Engineer: Which surface of the target does the binder cover?

Analyst: A mostly helical patch, with adjoining loops, on a DUF4327 domain-containing protein from Nostocales. The binder is a nanobody. All structures and changes in binding here are computed, and no measurement confirms them.

Engineer: The target sequence is: MIQQVIHPMVKLQRNVQSLVESNIIKPNDRIWKIALLYGDEWQHWKQELLDFGFSTQDPIGDLLAVEKWDDD

The starting nanobody is: QVQLQESGGGLVQAGGSLRLSCAASAALSSIAAVGWYRQAPGKERAAAAAAYPGGPDYAADSVKGRFTISRDNAKNTVYLQMNSLKPEDTAVYYCAAIAWSNLDSIYWGQGTQVTVSS

Backbone model:
């Protein structure tokens, strides 16, 4: 069995995609809207998003559209 | 900065109801989102319910249909109506908010204890 290490941002994308599929949030919502769903973990995820060039005012759909995460 | 003050916690029998209040130091029109969190003994603090402008309210599966958020703009107060309470609802409940002036941060209240006896 081959096990791959999943990039942390892929984990965020999957969680957010699940929230969209459950109709809790929509792709046109802005990223800051997920903050109350992440609570104590939000400062960590906010910093990761900023480090990858996102603004918390970007649409969630932009986060979901990323196909590759490239660590510098 | 927005300050949040919870009240209304206490002891209640299973099947009972409580209404928690969260008084905000600023007009509710300045608040972009509001939520209620709870931390049960030995567990991480988790979202129970949240309300967003123009969108459907969020409720965790464990409280869906039983917990409702409401607002009183004149009193700058947000409420959590908790019905059909169960012992597993025992937790410290926290009010949390995001202000339009600082979308990057969550403001937290101090917490109020809710204990549901069987």
């Amino acid at each position: 069995m081959i096990q791959q290490v999943i990039h942390p941002m892929v984990k965020l994308q999957r969680n957010v995609q699940s929230l969209v599929e459950s109709n809790i949030i929509k792709p046109n919502d802005r990223i800051w809207k997920i903050a109350l769903l992440y609570g104590d973990e939000w400062q960590h995820w906010k910093q990761e998003l900023l480090d990858f060039g996102f603004s918390t005012q970007d649409p969630i759909g932009d986060l979901l559209a990323v196909e590759k995460w490239d660590d510098d | 900065q927005v300050q949040l003050q919870e009240s209304g916690g206490g002891l209640v029998q299973a099947g009972g109801s409580l209404r928690l209040s969260c008084a905000a130091s600023a007009a509710l029109s300045s608040i972009a989102a509001v939520g209620w969190y709870r931390q049960a003994p030995g567990k991480e603090r988790a979202a129970a319910a949240a309300a967003y402008p123009g969108g459907p309210d969020y409720a965790a599966d464990s409280v869906k249909g039983r917990f409702t958020i409401s607002r009183d703009n004149a009193k700058n107060t947000v409420y959590l109506q908790m019905n059909s309470l169960k012992p597993e609802d025992t937790a410290v409940y926290y009010c949390a908010a995001i202000a339009w002036s600082n979308l990057d941060s969550i403001y937290w209240g101090q917490g109020t204890q809710v204990t549901v006896s069987s």

How do we number them?

Analyst: Sequentially along each chain, without an antibody scheme. Mutations are always in the binder, and each step is compared with the baseline, the best design so far.

Engineer: Does Tyr52Trp, in CDR2, reduce affinity for the target?

Analyst: No, predicted affinity increases. Tyrosine packs on the target's Lys33 and hydrogen-bonds to its backbone. Tryptophan does the same and also reaches the target's Ile24 and Leu37, so its larger ring probably covers more nonpolar surface. It enters the baseline.

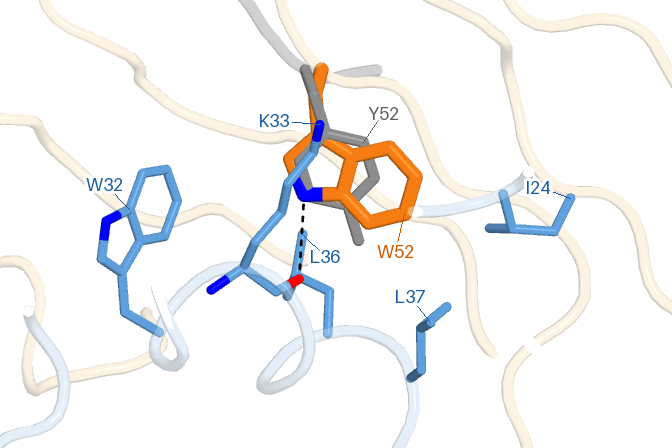
Tyr52Trp near the target's Ile24, Lys33 and Leu37, with the old side chain gray, the new one orange and target residues blue. Each close-up shows one of several predicted models, with close polar atoms joined by dashes; some don't hold up in repeat predictions, and the text doesn't count them.

Engineer: If Asp104Leu and Ile106Leu, in CDR3, were the only differences, would binding remain the same?

Analyst: No, it is predicted to decrease, so the baseline stands. Leu104 trades aspartate's hydrogen bond to the target's Thr56 for packing on Thr56 and Lys46. Leu106 keeps isoleucine's contacts and adds the target's Gly39, while the binder's Tyr37 loses a hydrogen bond to that glycine's backbone. These mixed changes don't clearly explain the loss.

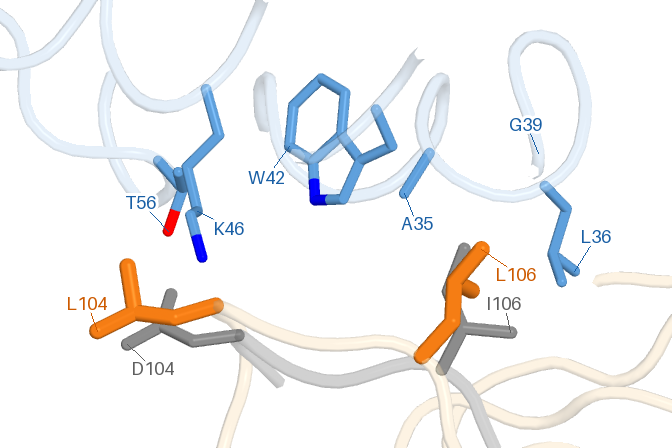
Asp104Leu and Ile106Leu beside the target's Leu36, Trp42, Lys46 and Thr56.

Engineer: What is the expected effect of Ile98Met, Ala99Leu and Asp104Leu, all in CDR3?

Analyst: They are expected to enhance binding, and all are kept. Met98 adds the target's Ala35 to isoleucine's contacts with Trp32 and Leu36. Leu104 again gives up the Thr56 hydrogen bond, now packing on the target's Lys46, Leu50 and Thr56. Position 99 makes no steady contact either way. Broader nonpolar packing may explain the gain, but no single mutation can be credited.

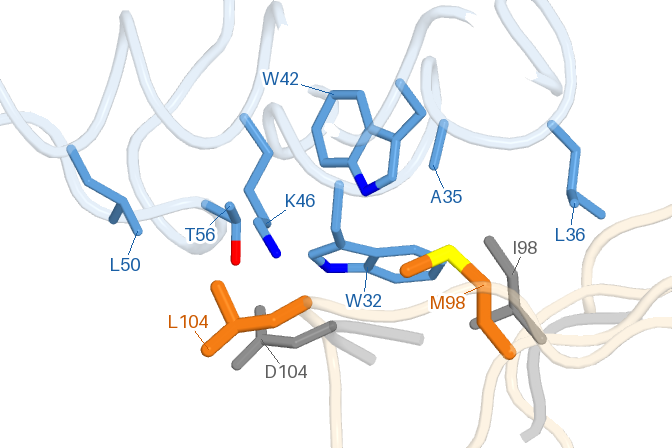
Ile98Met and Asp104Leu with the target's Trp32, Ala35, Lys46, Leu50 and Thr56.

Engineer: Should Leu103Phe with Ile106Val be considered a gain-of-binding variant?

Analyst: No, it loses a great deal of predicted binding and is dropped. Phe103 still packs on the target's Trp32 and Gln57, but lacks leucine's backbone hydrogen bond to Thr56. Val106 retains the target's Leu36 while losing Ala35, Gly39 and Trp42. Valine may be too short to fill that space, though either mutation could be responsible.

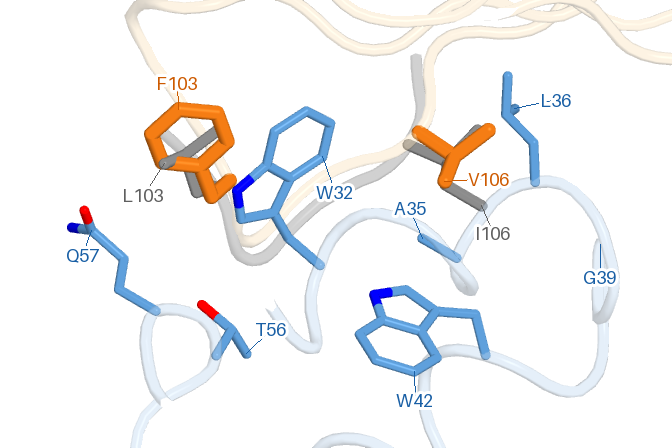
Leu103Phe and Ile106Val near the target's Trp32, Leu36, Trp42 and Gln57.

Engineer: Would Pro53Asp in CDR2 and Ser105Asn in CDR3 tighten or loosen the grip?

Analyst: Tighten it, by prediction, and both join the baseline. Ser105 has no steady contact, whereas the longer asparagine hydrogen-bonds to the target's Lys46. That is a plausible source of the gain. Position 53 has no steady contact before or after, but an indirect effect remains possible.

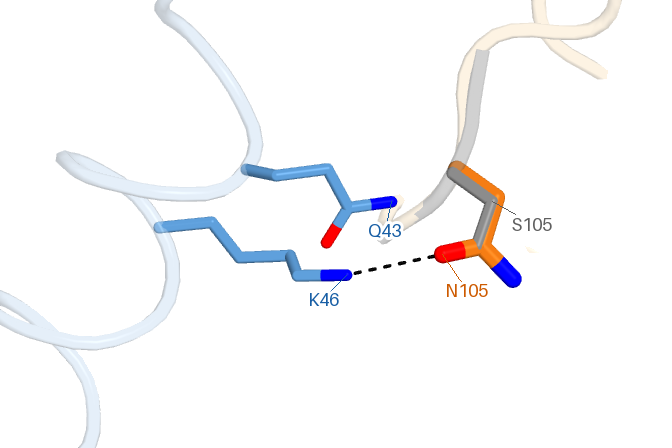
Ser105Asn beside the target's Gln43 and Lys46.

Engineer: If Trp52Phe and Leu104Asp went in, would the complex be more or less stable?

Analyst: Much less stable in the model, so neither stays. Phe52 loses the target's Trp32 and, lacking a ring NH, the hydrogen bond to Lys33's backbone. Asp104 swaps packing on the target's Lys46 and Thr56 for hydrogen bonds. The binder's Leu103 and Asn105 also lose their hydrogen bonds, suggesting that the loop shifts.

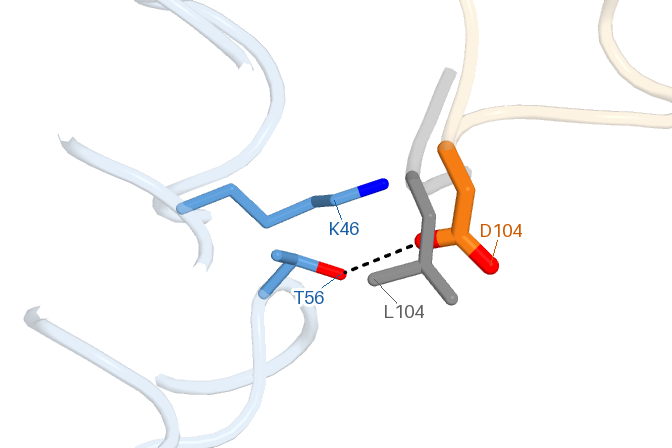
Leu104Asp beside the target's Lys46 and Thr56.

Engineer: Do Gly35Glu, at the end of CDR1, Leu103Phe and Asn105Ile reduce affinity?

Analyst: Yes, predicted affinity falls sharply, and the baseline holds. No reliable binding arrangement emerges, so I can only reason from the old contacts. Gly35 grazes the target's Leu36, where glutamate might crowd a charge against a nonpolar side chain. Isoleucine also cannot replace asparagine's side-chain hydrogen bond to the target's Lys46.

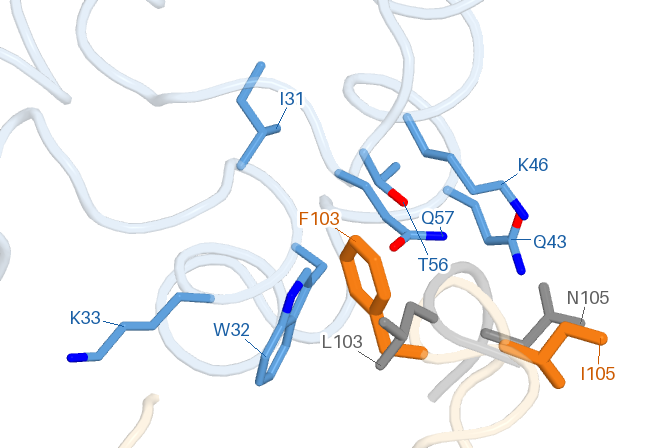
Leu103Phe and Asn105Ile laid onto the earlier design's pose, near the target's Trp32, Lys46 and Gln57.

Engineer: With only Ala32Ile in CDR1 and Tyr58Ile in CDR2, would binding remain the same?

Analyst: No, it is predicted to drop steeply, and both are discarded. In the baseline, Ala32 rests against the target's Trp32, and Tyr58 covers the target's Ile24 and Leu37. Isoleucine could be too bulky at the first site or too short at the second, but the variant's placement is too uncertain to tell.

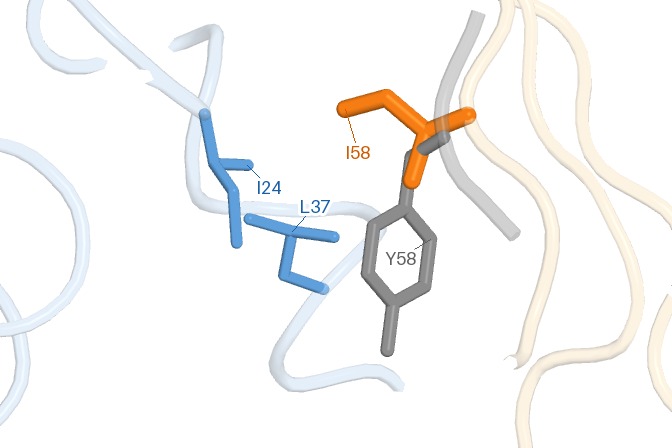
Tyr58Ile with the target's Ile24 and Leu37.

Engineer: What is the expected effect of Ile106Leu alone?

Analyst: Essentially no effect on binding is expected, so isoleucine stays. Both side chains pack on the target's Ala35, Leu36, Gly39 and Trp42, suggesting that size and nonpolar character matter more here than branching. The earlier loss with Asp104Leu therefore can't simply be blamed on Leu106, although that baseline was different.

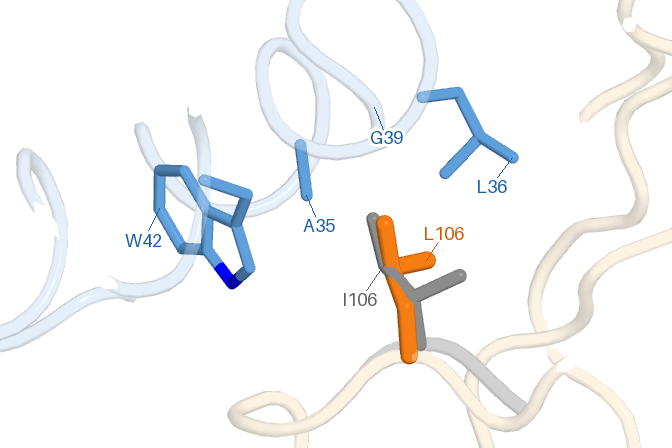
Ile106Leu among the target's Ala35, Leu36, Gly39 and Trp42.

Engineer: Is Val34Lys with Gly35Tyr and Trp52Glu a gain-of-binding variant?

Analyst: No, predicted binding is far weaker, with no dependable docking, and none is retained. The binder's Val34 and Gly35 only brush the target's Leu36, but may leave little room for larger residues. Glutamate also removes the ring that covers the target's Trp32, Lys33 and Leu37. Any of these could contribute.

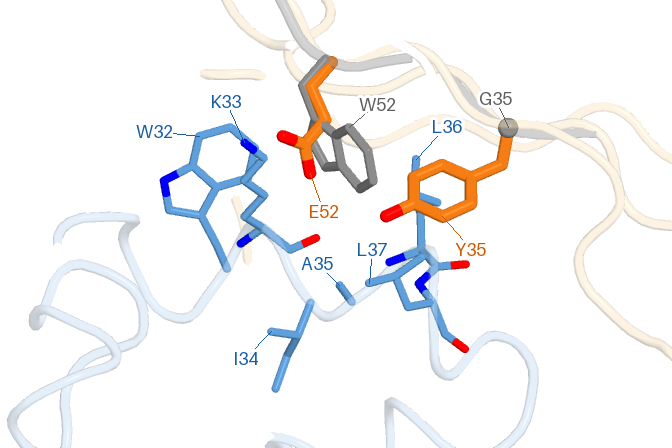
Gly35Tyr and Trp52Glu laid onto the earlier design's pose, near the target's Trp32, Lys33, Leu36 and Leu37.

Engineer: Would Ala32Ser, Leu104Asn and Ile106Ser tighten or loosen the grip?

Analyst: Loosen it greatly, according to the model, so the baseline is unchanged. Ser32 still meets the target's Trp32. Asn104 replaces packing on the target's Lys46 and Thr56 with hydrogen bonds, and Ser106 loses Gly39 and Trp42, hardly reaching Ala35 and Leu36. These polar replacements probably leave too much nonpolar surface uncovered.

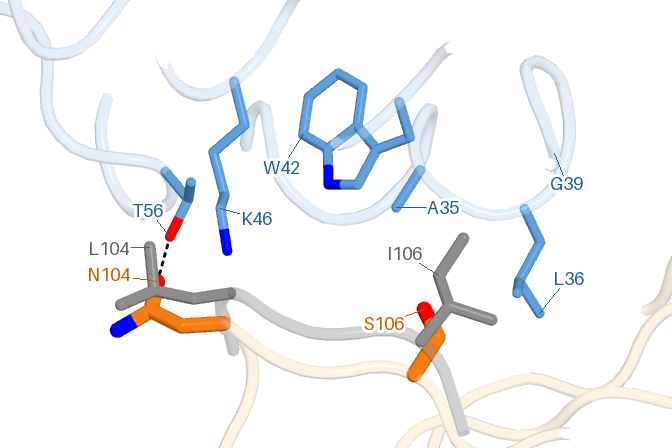
Leu104Asn and Ile106Ser near the target's Leu36, Trp42, Lys46 and Thr56.

Engineer: With Gly35Asp, Trp52Tyr and Leu103Gly, would the complex be more or less stable?

Analyst: Far less stable, as computed, with no trustworthy placement, so they are set aside. Tyr52 undoes the earlier gain, Gly103 has no side chain to lay against the target's Trp32 and Gln57, and Asp35 could put a charge near the target's Leu36. Their individual costs can't be separated.

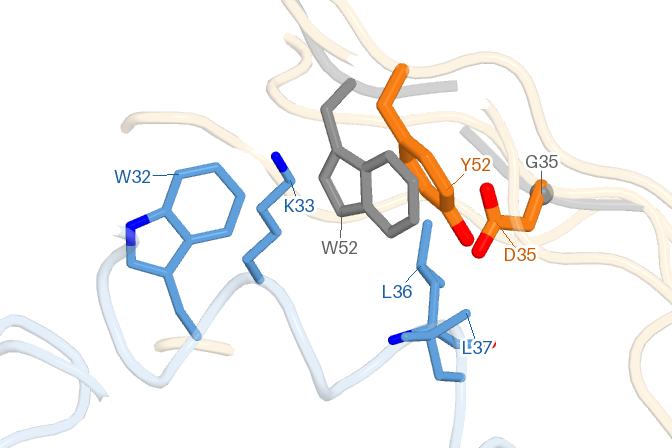
Gly35Asp and Trp52Tyr laid onto the earlier design's pose, near the target's Trp32, Lys33, Leu36 and Leu37.

Engineer: Do Ala50Leu in CDR2 and Asn102Asp in CDR3 reduce affinity?

Analyst: No, modelled affinity rises, and both are carried forward. The binder's Ala50 makes no steady contact, but leucine reaches the target's Leu36 and Leu37, plausibly filling a nonpolar gap. Position 102 has no steady contact with either side chain, and its share of the gain is unknown.

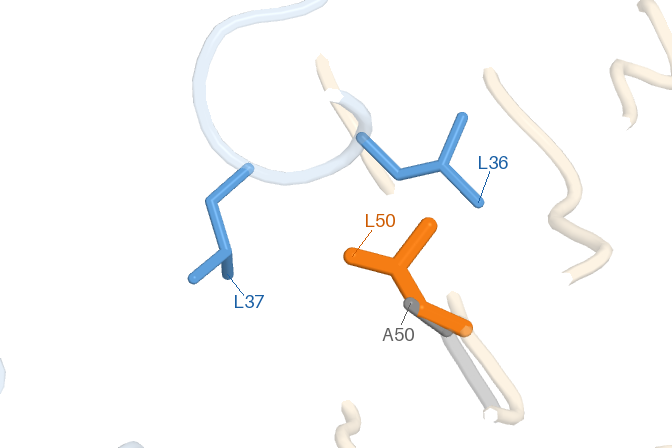
Ala50Leu beside the target's Leu36 and Leu37.

Engineer: If Asn105Glu were the only difference, would binding remain the same?

Analyst: Yes, predicted binding is about the same, and asparagine stays. Glutamate replaces the hydrogen bond to the target's Lys46 with a salt bridge and adds a hydrogen bond to Gln43. The cost of stripping water from the charges may offset these interactions.

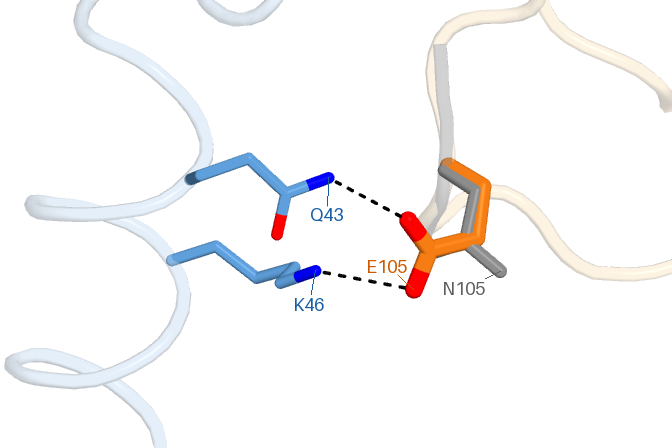
Asn105Glu with the target's Gln43 and Lys46.

Engineer: What is the expected effect of Tyr58Phe?

Analyst: Little or no change in binding is expected, so tyrosine remains. Both rings pack on the target's Ile24 and Leu37, which suggests that the hydroxyl contributes little.

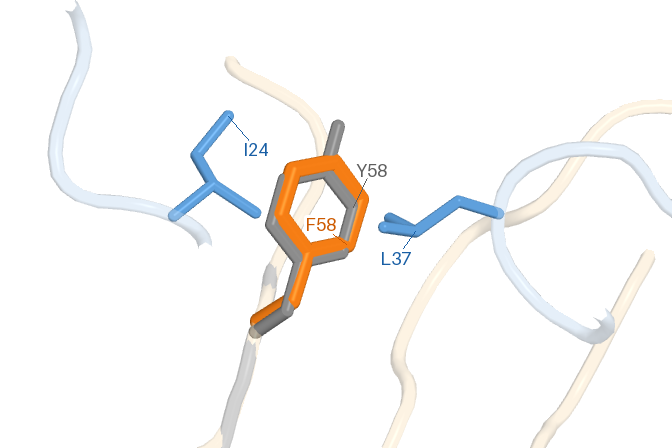
Tyr58Phe with the target's Ile24 and Leu37.

Engineer: Should Leu50Met with the CDR3 mutations Ala96His and Leu103His count as a gain-of-binding variant?

Analyst: No, it loses heavily in predicted binding and is not kept. Without a credible bound structure, the cause is open. The binder's Leu50 and, marginally, Ala96 contact the target's Leu36, where histidine might be too large. His103 would also offer the target's Trp32 a more polar partner than leucine.

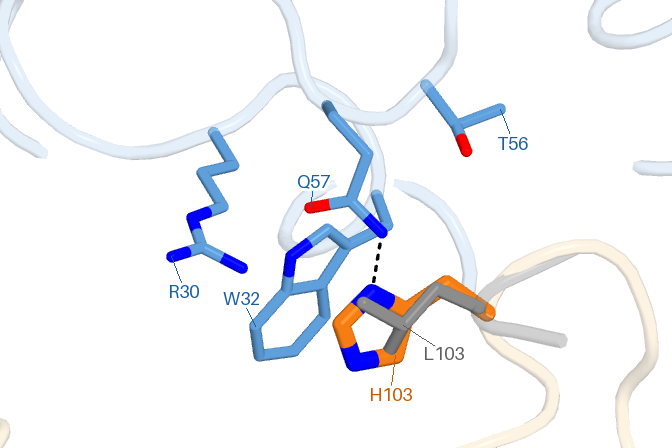
Leu103His near the target's Trp32, Thr56 and Gln57.

Engineer: Would Leu103Lys and Leu104Gly tighten or loosen the grip?

Analyst: They are predicted to loosen it, so both leucines stay. Lys103 still packs on the target's Trp32 and now hydrogen-bonds to Gln57, but loses the backbone bond to Thr56. Gly104 makes backbone hydrogen bonds but gives up packing on the target's Lys46 and Leu50. The polar contacts apparently don't repay what is lost.

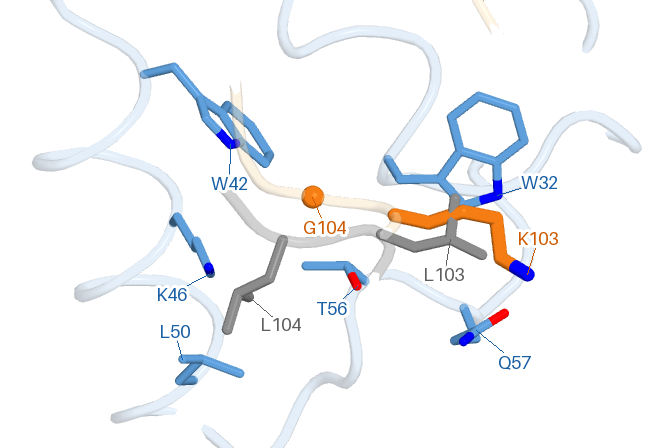
Leu103Lys and Leu104Gly near the target's Trp32, Lys46, Leu50 and Gln57.

Engineer: Which design is best overall?

Analyst: The one carrying Ala50Leu, Tyr52Trp, Pro53Asp, Ile98Met, Ala99Leu, Asn102Asp, Asp104Leu and Ser105Asn. It is predicted to bind far better than the start, with a confidently modelled interface.

Its sequence is: QVQLQESGGGLVQAGGSLRLSCAASAALSSIAAVGWYRQAPGKERAAAALAWDGGPDYAADSVKGRFTISRDNAKNTVYLQMNSLKPEDTAVYYCAAMLWSDLLNIYWGQGTQVTVSS

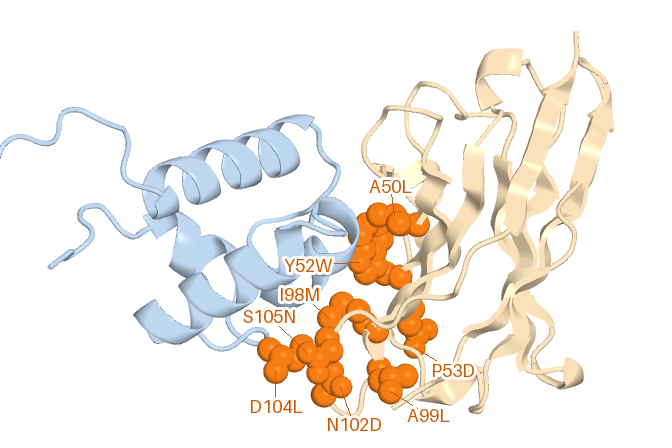
The final complex, with the target pale blue, the binder pale orange and side chains that differ from the start as orange spheres.

Engineer: What does this target want from a binder?

Analyst: The predictions favor nonpolar cover over the target's Trp32, Leu36 and Leu37. On the binder, that means tryptophan at 52, tyrosine or phenylalanine at 58, and isoleucine or leucine at 106. Leu50, Met98 and Leu104 extend the packing, though each arrives with other mutations, and Leu103 adds packing and a backbone hydrogen bond. Asparagine or glutamate at 105 suits the target's Lys46. The framework's Tyr37 and Arg45 engage the target's Leu36 and Asp40 but are never varied.

The predictions argue against bulk or charge at the binder's Gly35, replacing its Leu103, shrinking 52 or 106, and trading the packing at 104 for polar contacts. Those warnings rest mainly on combined mutations, so each is less certain individually.